The target was a DUF1905 domain-containing protein from Microbacterium.

Target sequence: MQIEFESAVTRWEKRVDDWFFATMPEEISLEIRELPAPQRGFGSLRVRARIGSSLWSTSIFFDGVAFVLPLKKAIRDAQGITEGDVVLVDLDIIDL

Starting nanobody, numbered sequentially rather than by an antibody scheme: EVQLVESGGGLVQAGGSLRLSCVASGIEVRYSALAWYRQPPGNERDWVATIYKDYTNYADSVKGRFTVSRDNAKNTLYLQMNSLEPEDTATYYCWDILNEIWGQGTLVTVSS

Here is the predicted structure of the unmutated complex.
Amino acid sequence: MQIEFESAVTRWEKRVDDWFFATMPEEISLEIRELPAPQRGFGSLRVRARIGSSLWSTSIFFDGVAFVLPLKKAIRDAQGITEGDVVLVDLDIIDL
Amino acid sequence: EVQLVESGGGLVQAGGSLRLSCVASGIEVRYSALAWYRQPPGNERDWVATIYKDYTNYADSVKGRFTVSRDNAKNTLYLQMNSLEPEDTATYYCWDILNEIWGQGTLVTVSS
């Protein structure tokens, strides 16, 4: 399943290293949750993700409201992404 | 470096209970997105449960029987498994979603 969305990058502060996320819109997230459950369930879905020129494999997970995409440091550095930036995300959801 | 070490697996009769532990180092379980997966013999890994902040989610096949929790002081993730069935036989893995690190697994065998 392929989807595209924009998201403002958010930060989860930690003592040492912060995590950064792009959040899937709630409506799309709920539509995915209405589909027949994949073999591995909805807890974590494997994806091919793209932002700009960066393409990588990772997983999205449901946080109780929406699916969230972790933004690795390497991807943030390559794309110049900081907290509050709006990114255009393309996902190919492999498990669906 | 992040490490996850599972323990608590073993042989148990159907209807029984087990508690699995996943001791973490290199992360703080309080600030992590963590999951339990299981791999039945000859099959792919199946998602069991996820814990993130105050949210928990479970696979339909384990809802009401399994409970994921953590002890932040011991930096440990738990899976309490009740009313075990032979279909729950699998190697159980702890997974750090954000760092993409698996533990080594702990084998649970549920006999009839």
């Amino acid at each position: 399943m392929q989807i595209e969305f924009e998201s403002a990058v958010t930060r989860w502060e930690k003592r040492v290293d912060d995590w950064f996320f792009a959040t899937m819109p709630e409506e799309i997230s709920l539509e995915i949750r209405e589909l027949p459950a994949p073999q591995r369930g909805f807890g974590s879905l494997r994806v091919r993700a793209r932002i700009g020129s960066s393409l990588w494999s990772t997983s999205i997970f449901f946080d109780g409201v929406a699916f969230v995409l972790p933004l690795k440091k390497a991807i943030r550095d390559a794309q110049g992404i900081t907290e509050g930036d709006v990114v255009l995300v393309d996902l190919d959801i492999i498990d669906l | 470096e992040v490490q996850l070490v599972e323990s608590g697996g073993g042989l148990v009769q159907a209807g029984g209970s087990l508690r699995l532990s996943c001791v973490a180092s290199g992360i703080e379980v309080r600030y992590s997105a963590l999951a339990w997966y299981r791999q039945p013999p000859g099959n792919e890994r199946d998602w069991v449960a996820t814990i993130y902040k105050d949210y928990t989610n479970y696979a339909d096949s384990v809802k009401g029987r399994f409970t994921v929790s953590r002890d932040n002081a011991k930096n440990t993730l738990y899976l309490q498994m009740n009313s075990l069935e032979p279909e729950d036989t699998a190697t159980y893995y702890c997974w750090d979603i954000l760092n993409e690190i698996w533990g080594q697994g702990t084998l649970v065998t549920v006999s009839s």

All structures and outcomes described here were predicted computationally, and none was measured.

## Design 1: N57E

The replacement N57E, in the binder's CDR2, raised predicted affinity over the starting nanobody. The asparagine had formed a hydrogen bond to the backbone of target F62, whereas the glutamate made a salt bridge with target R33. Binder Y31 and Y55 also gained contacts, although binder E28 lost its salt bridge with target R15. Pairing with the positive arginine probably contributed to the gain. This design became the template, the best sequence so far and the basis for further replacements.

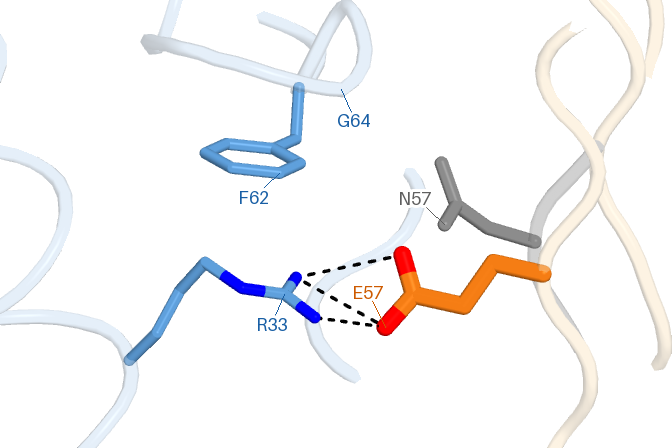
N57E beside target R33, F62 and G64, with the old side chain in gray, the new one in orange and target residues in blue. Each close-up shows one of several predicted models, with close polar atoms joined by dashes; the text goes by what most predictions agree on, which may be fewer bonds.

## Design 2: Y55F

Y55F, also in CDR2, left predicted affinity essentially unchanged. Phenylalanine lay against target F62, D63 and G64 just as tyrosine had, suggesting that the hydroxyl added little in this template. The replacement was not kept.

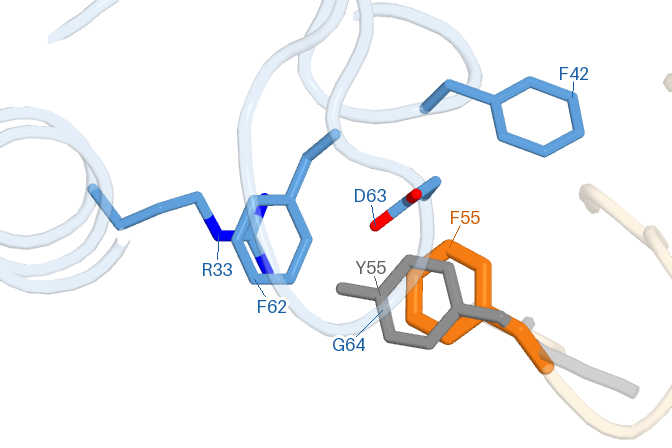
Y55F with target R33, F42, F62, D63 and G64.

## Design 3: Y31V

The CDR1 replacement Y31V was computed to be neutral. Tyrosine had made a backbone hydrogen bond to target W12 and rested against K14, while the smaller valine touched target E13 instead. Binder E100 also lost a hydrogen bond to target T58. These contacts appeared to be exchangeable at little cost, and the template stayed as it was.

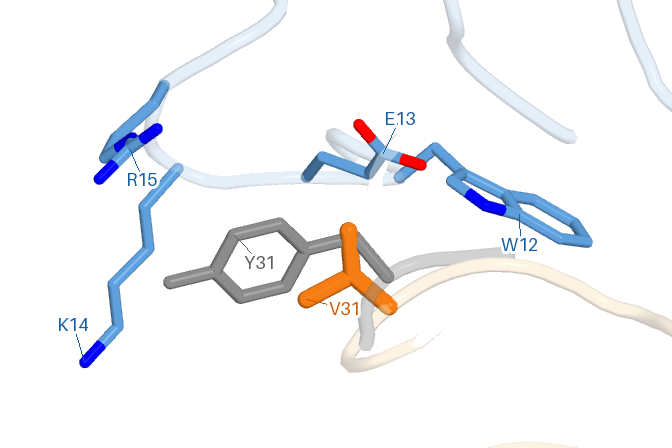
Y31V next to target W12, E13, K14 and R15.

## Design 4: Y31H

With Y31H, the design ranked about level with the template. Histidine preserved both the backbone hydrogen bond to target W12 and the contact with target K14. One flat ring evidently could stand in for another, but without a gain the replacement was not adopted.

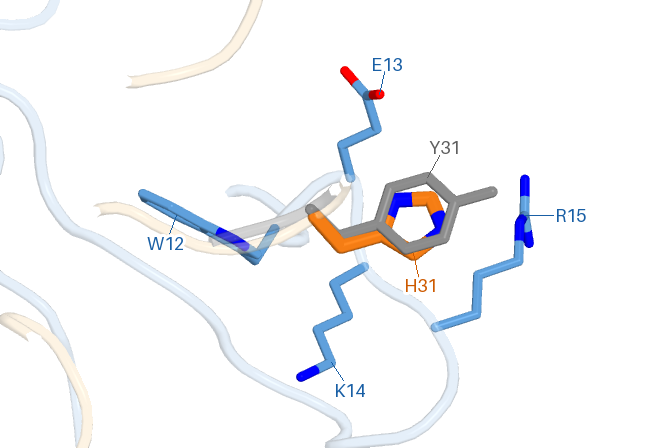
Y31H alongside the target segment from W12 to R15.

## Design 5: Y55S

Y55S in CDR2 was predicted to bind worse and was discarded. Serine kept none of the tyrosine's steady contacts with target F62, D63 and G64. The binder shifted, gaining contacts with target Q39 and F42 but losing the salt bridge from its E57 to target R33 and the contact of its A33 with target F61. In this template, the ring may have helped to hold the binder in place.

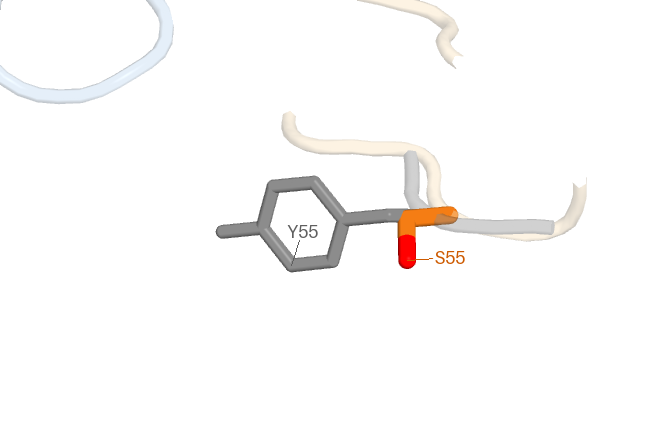
Y55S, with the old binder laid onto the new pose and no target residue near enough to be drawn.

## Design 6: L98K/E100N

Predicted affinity fell sharply with the CDR3 pair L98K/E100N. In the template, binder L98 sat among the nonpolar target residues W19, F21, F61 and P70, and binder E100 made a hydrogen bond to target T58 and a salt bridge with K72. The variant could not be placed reliably on the target, so its contacts were unknown. Burying a lysine charge or losing the glutamate's polar bonds could each have mattered, but their effects could not be separated. Neither replacement was retained.

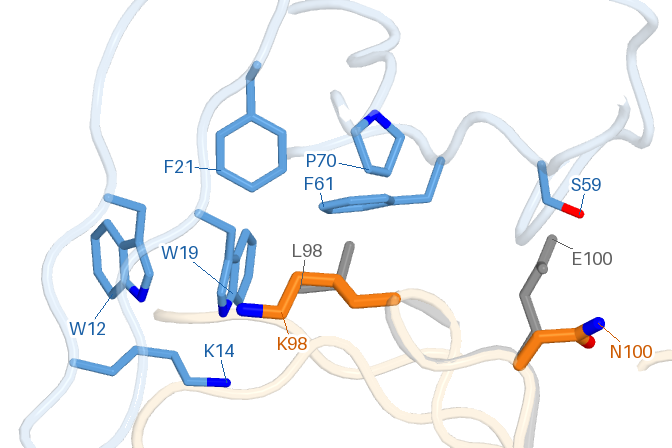
L98K/E100N laid onto the earlier design's pose, near target W19, F21, F61 and P70.

## Design 7: A33G/Y52I

Combining A33G in CDR1 with Y52I in CDR2 was expected neither to help nor to hurt. Glycine gave up the alanine's contact with target F61 and only grazed W12. Isoleucine met target W12 and F61, where tyrosine had met F61 and D63. The binder moved and formed new interactions, including a salt bridge from its E28 to target R15, which may have offset the losses. The template was unchanged.

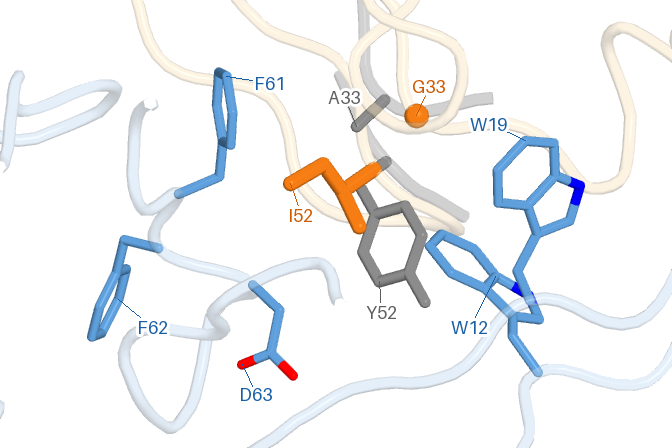
A33G/Y52I among target W12, W19, F61, F62 and D63.

## Design 8: Y52K

The CDR2 replacement Y52K ranked lower and was dropped. Lysine kept the tyrosine's contacts with target F61 and D63, reached W12 and added a salt bridge with D63, so the contacts alone did not explain the result. Possibly the ion pair failed to repay the cost of stripping water from a charge beside aromatic rings.

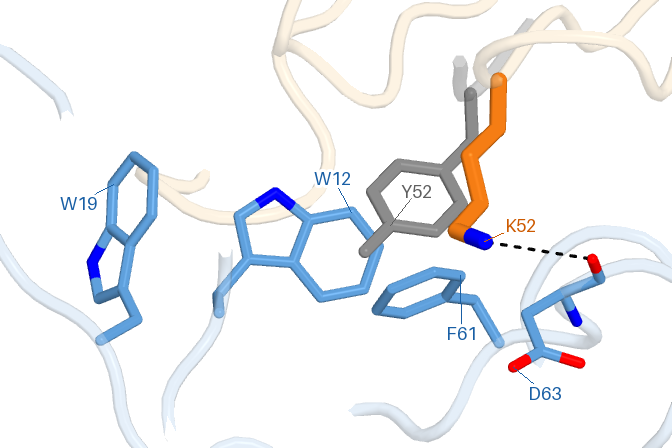
Y52K with target W12, W19, F61 and D63.

## Design 9: K53Y

K53Y, at the next CDR2 position, was computed to be unfavorable. The lysine had no stable target partner, and tyrosine added a hydrogen bond to the backbone of target E13. Binder W47 gained a contact with target Q39, but binder A33 lost its contact with target F61. That loss may have outweighed the additions, and lysine was retained.

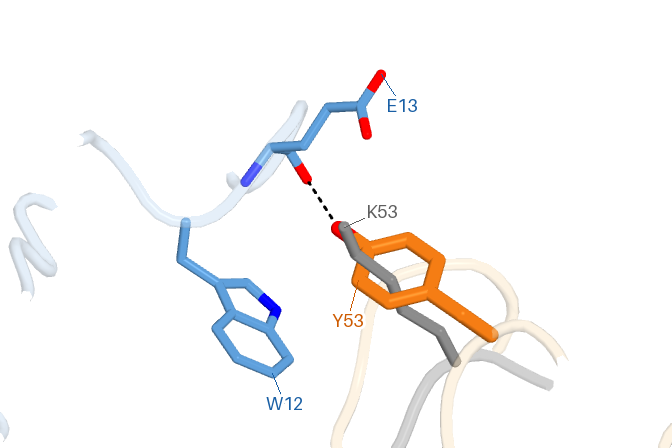
K53Y beside target W12 and E13.

## Design 10: Y31H/Y52F

Y31H/Y52F, spanning CDR1 and CDR2, was predicted to bind better. Histidine exchanged the tyrosine's interactions for contacts with target W12, E13, R15 and D18, including a hydrogen bond to D18. Phenylalanine kept target F61 and D63 and added W12 and F21, while binder E28 regained its salt bridge with target R15.

Because Y31H alone had been neutral, the gain probably arose from Y52F or from the combination. A ring without a polar hydroxyl may fit more readily among the target's aromatic side chains. Both replacements entered the template.

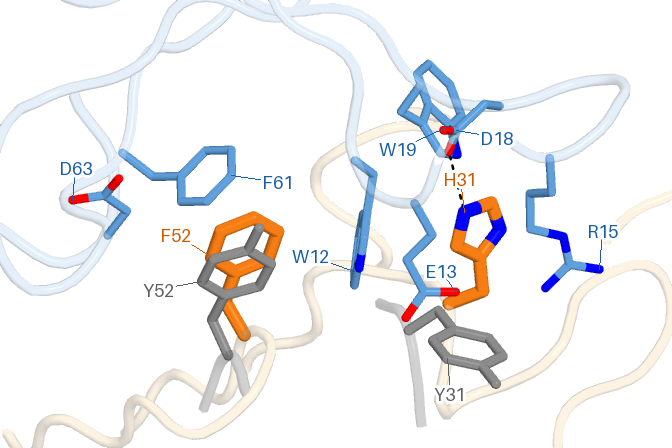
Y31H/Y52F with target W12, E13, R15, D18, F61 and D63.

## Design 11: Y55F

Repeated on the new template, Y55F lowered predicted affinity and was not kept. This time phenylalanine did not maintain the contacts with target F62, D63 and G64, and binder H31 parted from target E13 and R15. Since the same replacement had been neutral in design 2, the value of the hydroxyl seemed to depend on the binder's residues at positions 31 and 52.

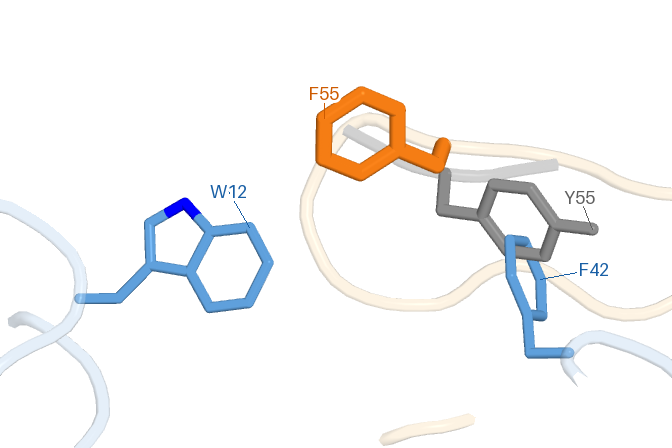
Y55F, with the old binder laid onto the new pose and target W12 and F42 drawn.

## Design 12: R30K/L98G

R30K in CDR1 together with L98G in CDR3 ranked far lower, and both were discarded. Either residue at binder position 30 only brushed target W12, although the salt bridge from binder E28 to target R15 disappeared. Leucine had contacted target W12, W19, F21, F61 and P70, whereas glycine scarcely reached W19. Removing this hydrophobic packing was the likelier cause, though neither replacement was tested alone.

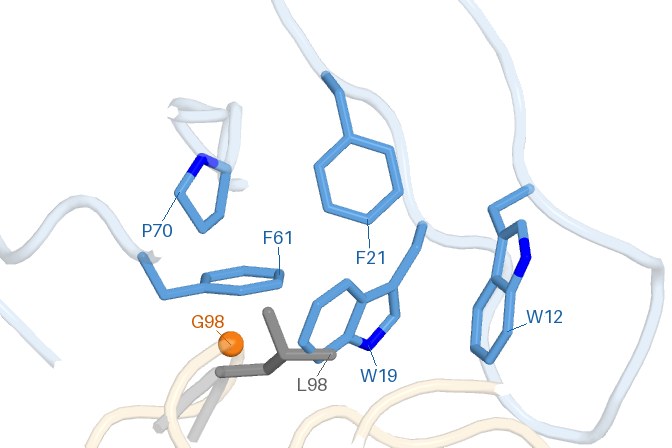
L98G amid target W12, W19, F21, F61 and P70.

## Design 13: E100S

The CDR3 replacement E100S was computed to be favorable and was carried into the template. Serine had no lasting target contact, giving up the glutamate's hydrogen bond to target T58 and salt bridge with K72. Binder L98 also lost target W12 and F21. In exchange, binder H31 gained a backbone hydrogen bond to target W19, binder T50 met target G43, and binder F52 reached target V68. The benefit was therefore probably indirect, with a smaller, uncharged residue letting CDR1 and CDR2 settle better.

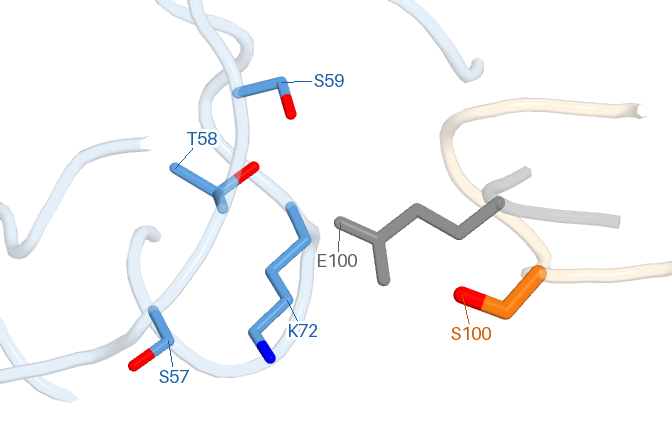
E100S near target S57, T58, S59 and K72.

## Design 14: R30Y/I97F

R30Y/I97F, in CDR1 and CDR3, was expected to hurt considerably. Tyrosine lost the arginine's faint contacts with target W12 and E13. Phenylalanine kept the isoleucine's contact with target F61 and added S44, but the binder was displaced, breaking the bond from its H31 to target W19 and separating its F52 from target F21. The larger ring may have crowded the interface, although a role for R30Y could not be excluded. The template was retained.

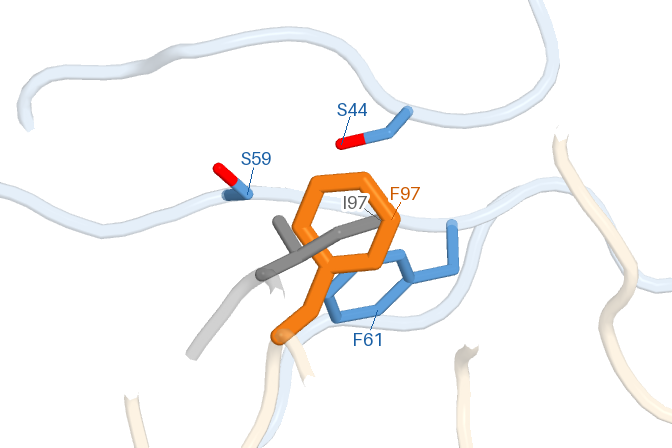
I97F beside target S44, S59 and F61.

## Design 15: F52L/Y55F

The CDR2 pair F52L/Y55F was predicted to bind much worse and was set aside. Leucine kept target W12 and D63 but lost F21, F61 and V68. At binder position 55, phenylalanine preserved the packing but lacked the hydrogen bond that tyrosine now made to target R33. The pose changed, and binder H31 and A33 also lost contacts. Either replacement could have contributed, particularly as Y55F had been unfavorable alone in design 11.

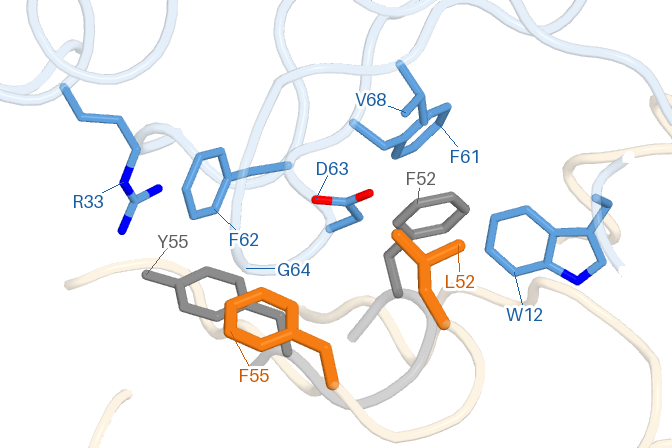
F52L/Y55F with target W12, R33, F61, D63 and V68.

## Design 16: T50Y/F52L

With T50Y/F52L, both in CDR2, predicted affinity dropped steeply. Threonine had simply rested on target G43, whereas tyrosine also reached target F61 and formed hydrogen bonds to the backbones of G43 and F62. Leucine again lost target F21, F61 and V68, while gaining W19. The binder moved, pulling its H31 from target W12 and its A33 from target F61. The added polar bonds apparently did not compensate for the disturbed packing, and neither replacement was kept.

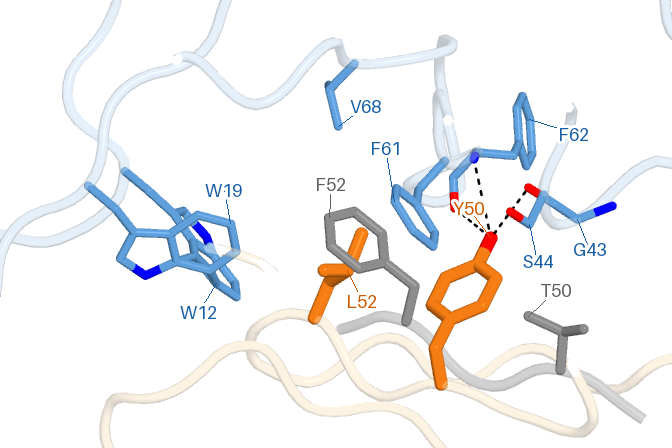
T50Y/F52L among target W12, W19, G43, F61, F62 and V68.

## Design 17: T50S

T50S alone was computed to be strongly unfavorable and was rejected. Serine left target G43 for F42, touching it and forming a hydrogen bond to its backbone. The binder shifted toward target Q39, G41 and F42, while its H31 lost target W12 and the bond to W19, and its A33 lost target F61. Threonine differs from serine by only a methyl group, so its branched shape may have helped to set the binder's position against this glycine-rich loop.

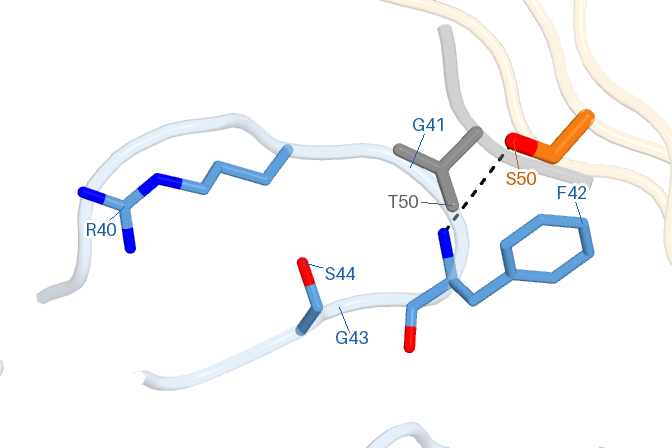
T50S against the target segment from R40 to S44.

## Design 18: Y55A/L98K

Y55A in CDR2 combined with L98K in CDR3 left the ranking about the same, and the template stood. Alanine retained only the contact with target D63. Lysine lost target F61 and P70 but lay along W19 and formed a hydrogen bond to the backbone of D18, which may have accommodated its charge. Binder F52 gained target W19, while binder E57 lost its hydrogen bond to target F42. The contacts did not fully explain this tolerance, but neither Y55 nor L98 appeared indispensable to the binder in every setting.

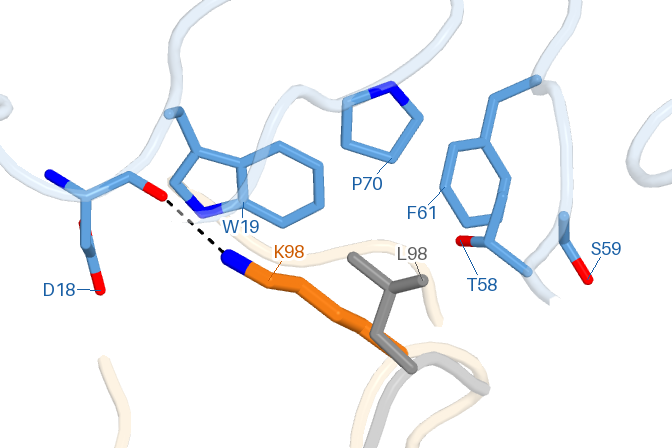
L98K with target D18, W19, F61 and P70.

## Design 19: Y55F/E57N

Y55F/E57N, which restored the starting residue at CDR2 position 57, ranked far below the template. Binder Y55 and E57 had both engaged target R33, through a hydrogen bond and a salt bridge respectively, and E57 had also bonded to the backbone of target F42. No reliable pose emerged for the variant. Removing the hydroxyl and the negative charge together plausibly left the arginine without its partners, and the pair was not adopted.

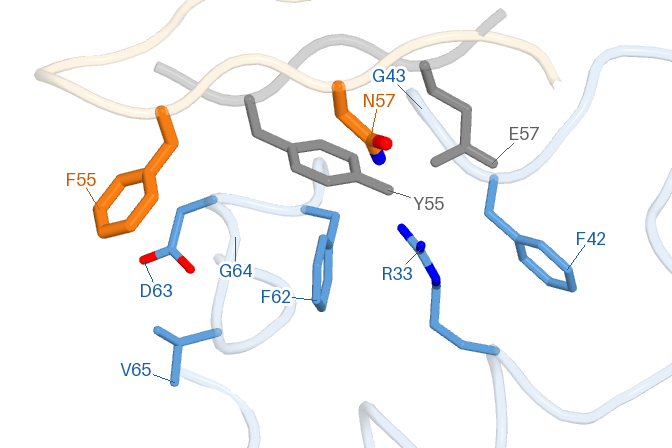
Y55F/E57N with target R33, F42, G43, F62, D63 and G64.

## The final design and what the target favors

The best design overall was design 13, which carried Y31H/Y52F/N57E/E100S. It was predicted to bind far better than the starting nanobody, and its interface was modelled with confidence.

Final sequence: EVQLVESGGGLVQAGGSLRLSCVASGIEVRHSALAWYRQPPGNERDWVATIFKDYTEYADSVKGRFTVSRDNAKNTLYLQMNSLEPEDTATYYCWDILNSIWGQGTLVTVSS

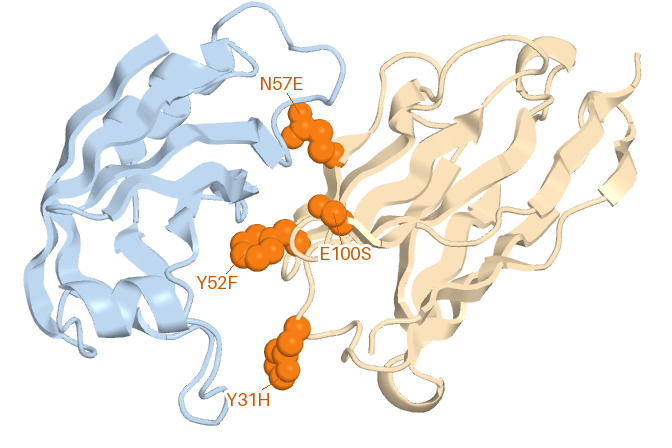
The final complex, with the target in pale blue, the binder in pale orange and side chains that differ from the start as orange spheres.

The predictions favored a binder that covered the target's aromatic surface, formed by W12, W19, F21 and F61, with nonpolar side chains. Binder F52 lay at its center, with A33, I97 and L98 also meeting target F61. Phenylalanine at position 52 did best in the company of H31, which contacted target W12 and V16 and made a backbone hydrogen bond to W19.

Beside this surface, the predictions favored a glutamate at binder position 57 to pair with target R33, supported by a tyrosine at position 55 whose ring covered target F62 to G64. The target loop from R40 to G43 was held by binder framework residues Y37 and W47 and by T50, where threonine was strongly preferred to serine. At binder position 100, a small neutral serine was preferred to glutamate despite the lost salt bridge.

The predictions argued against lysine at binder position 52, tyrosine at 53, serine at 55 and, once H31 and F52 were present, phenylalanine at 55. T50Y, F52L, I97F and L98G also warranted caution, though each was tested only in a pair, and the outcome with L98K depended on its setting. Overall, new hydrogen bonds or salt bridges did not ensure higher predicted affinity, especially when they came at the expense of packing on target W12 and F61.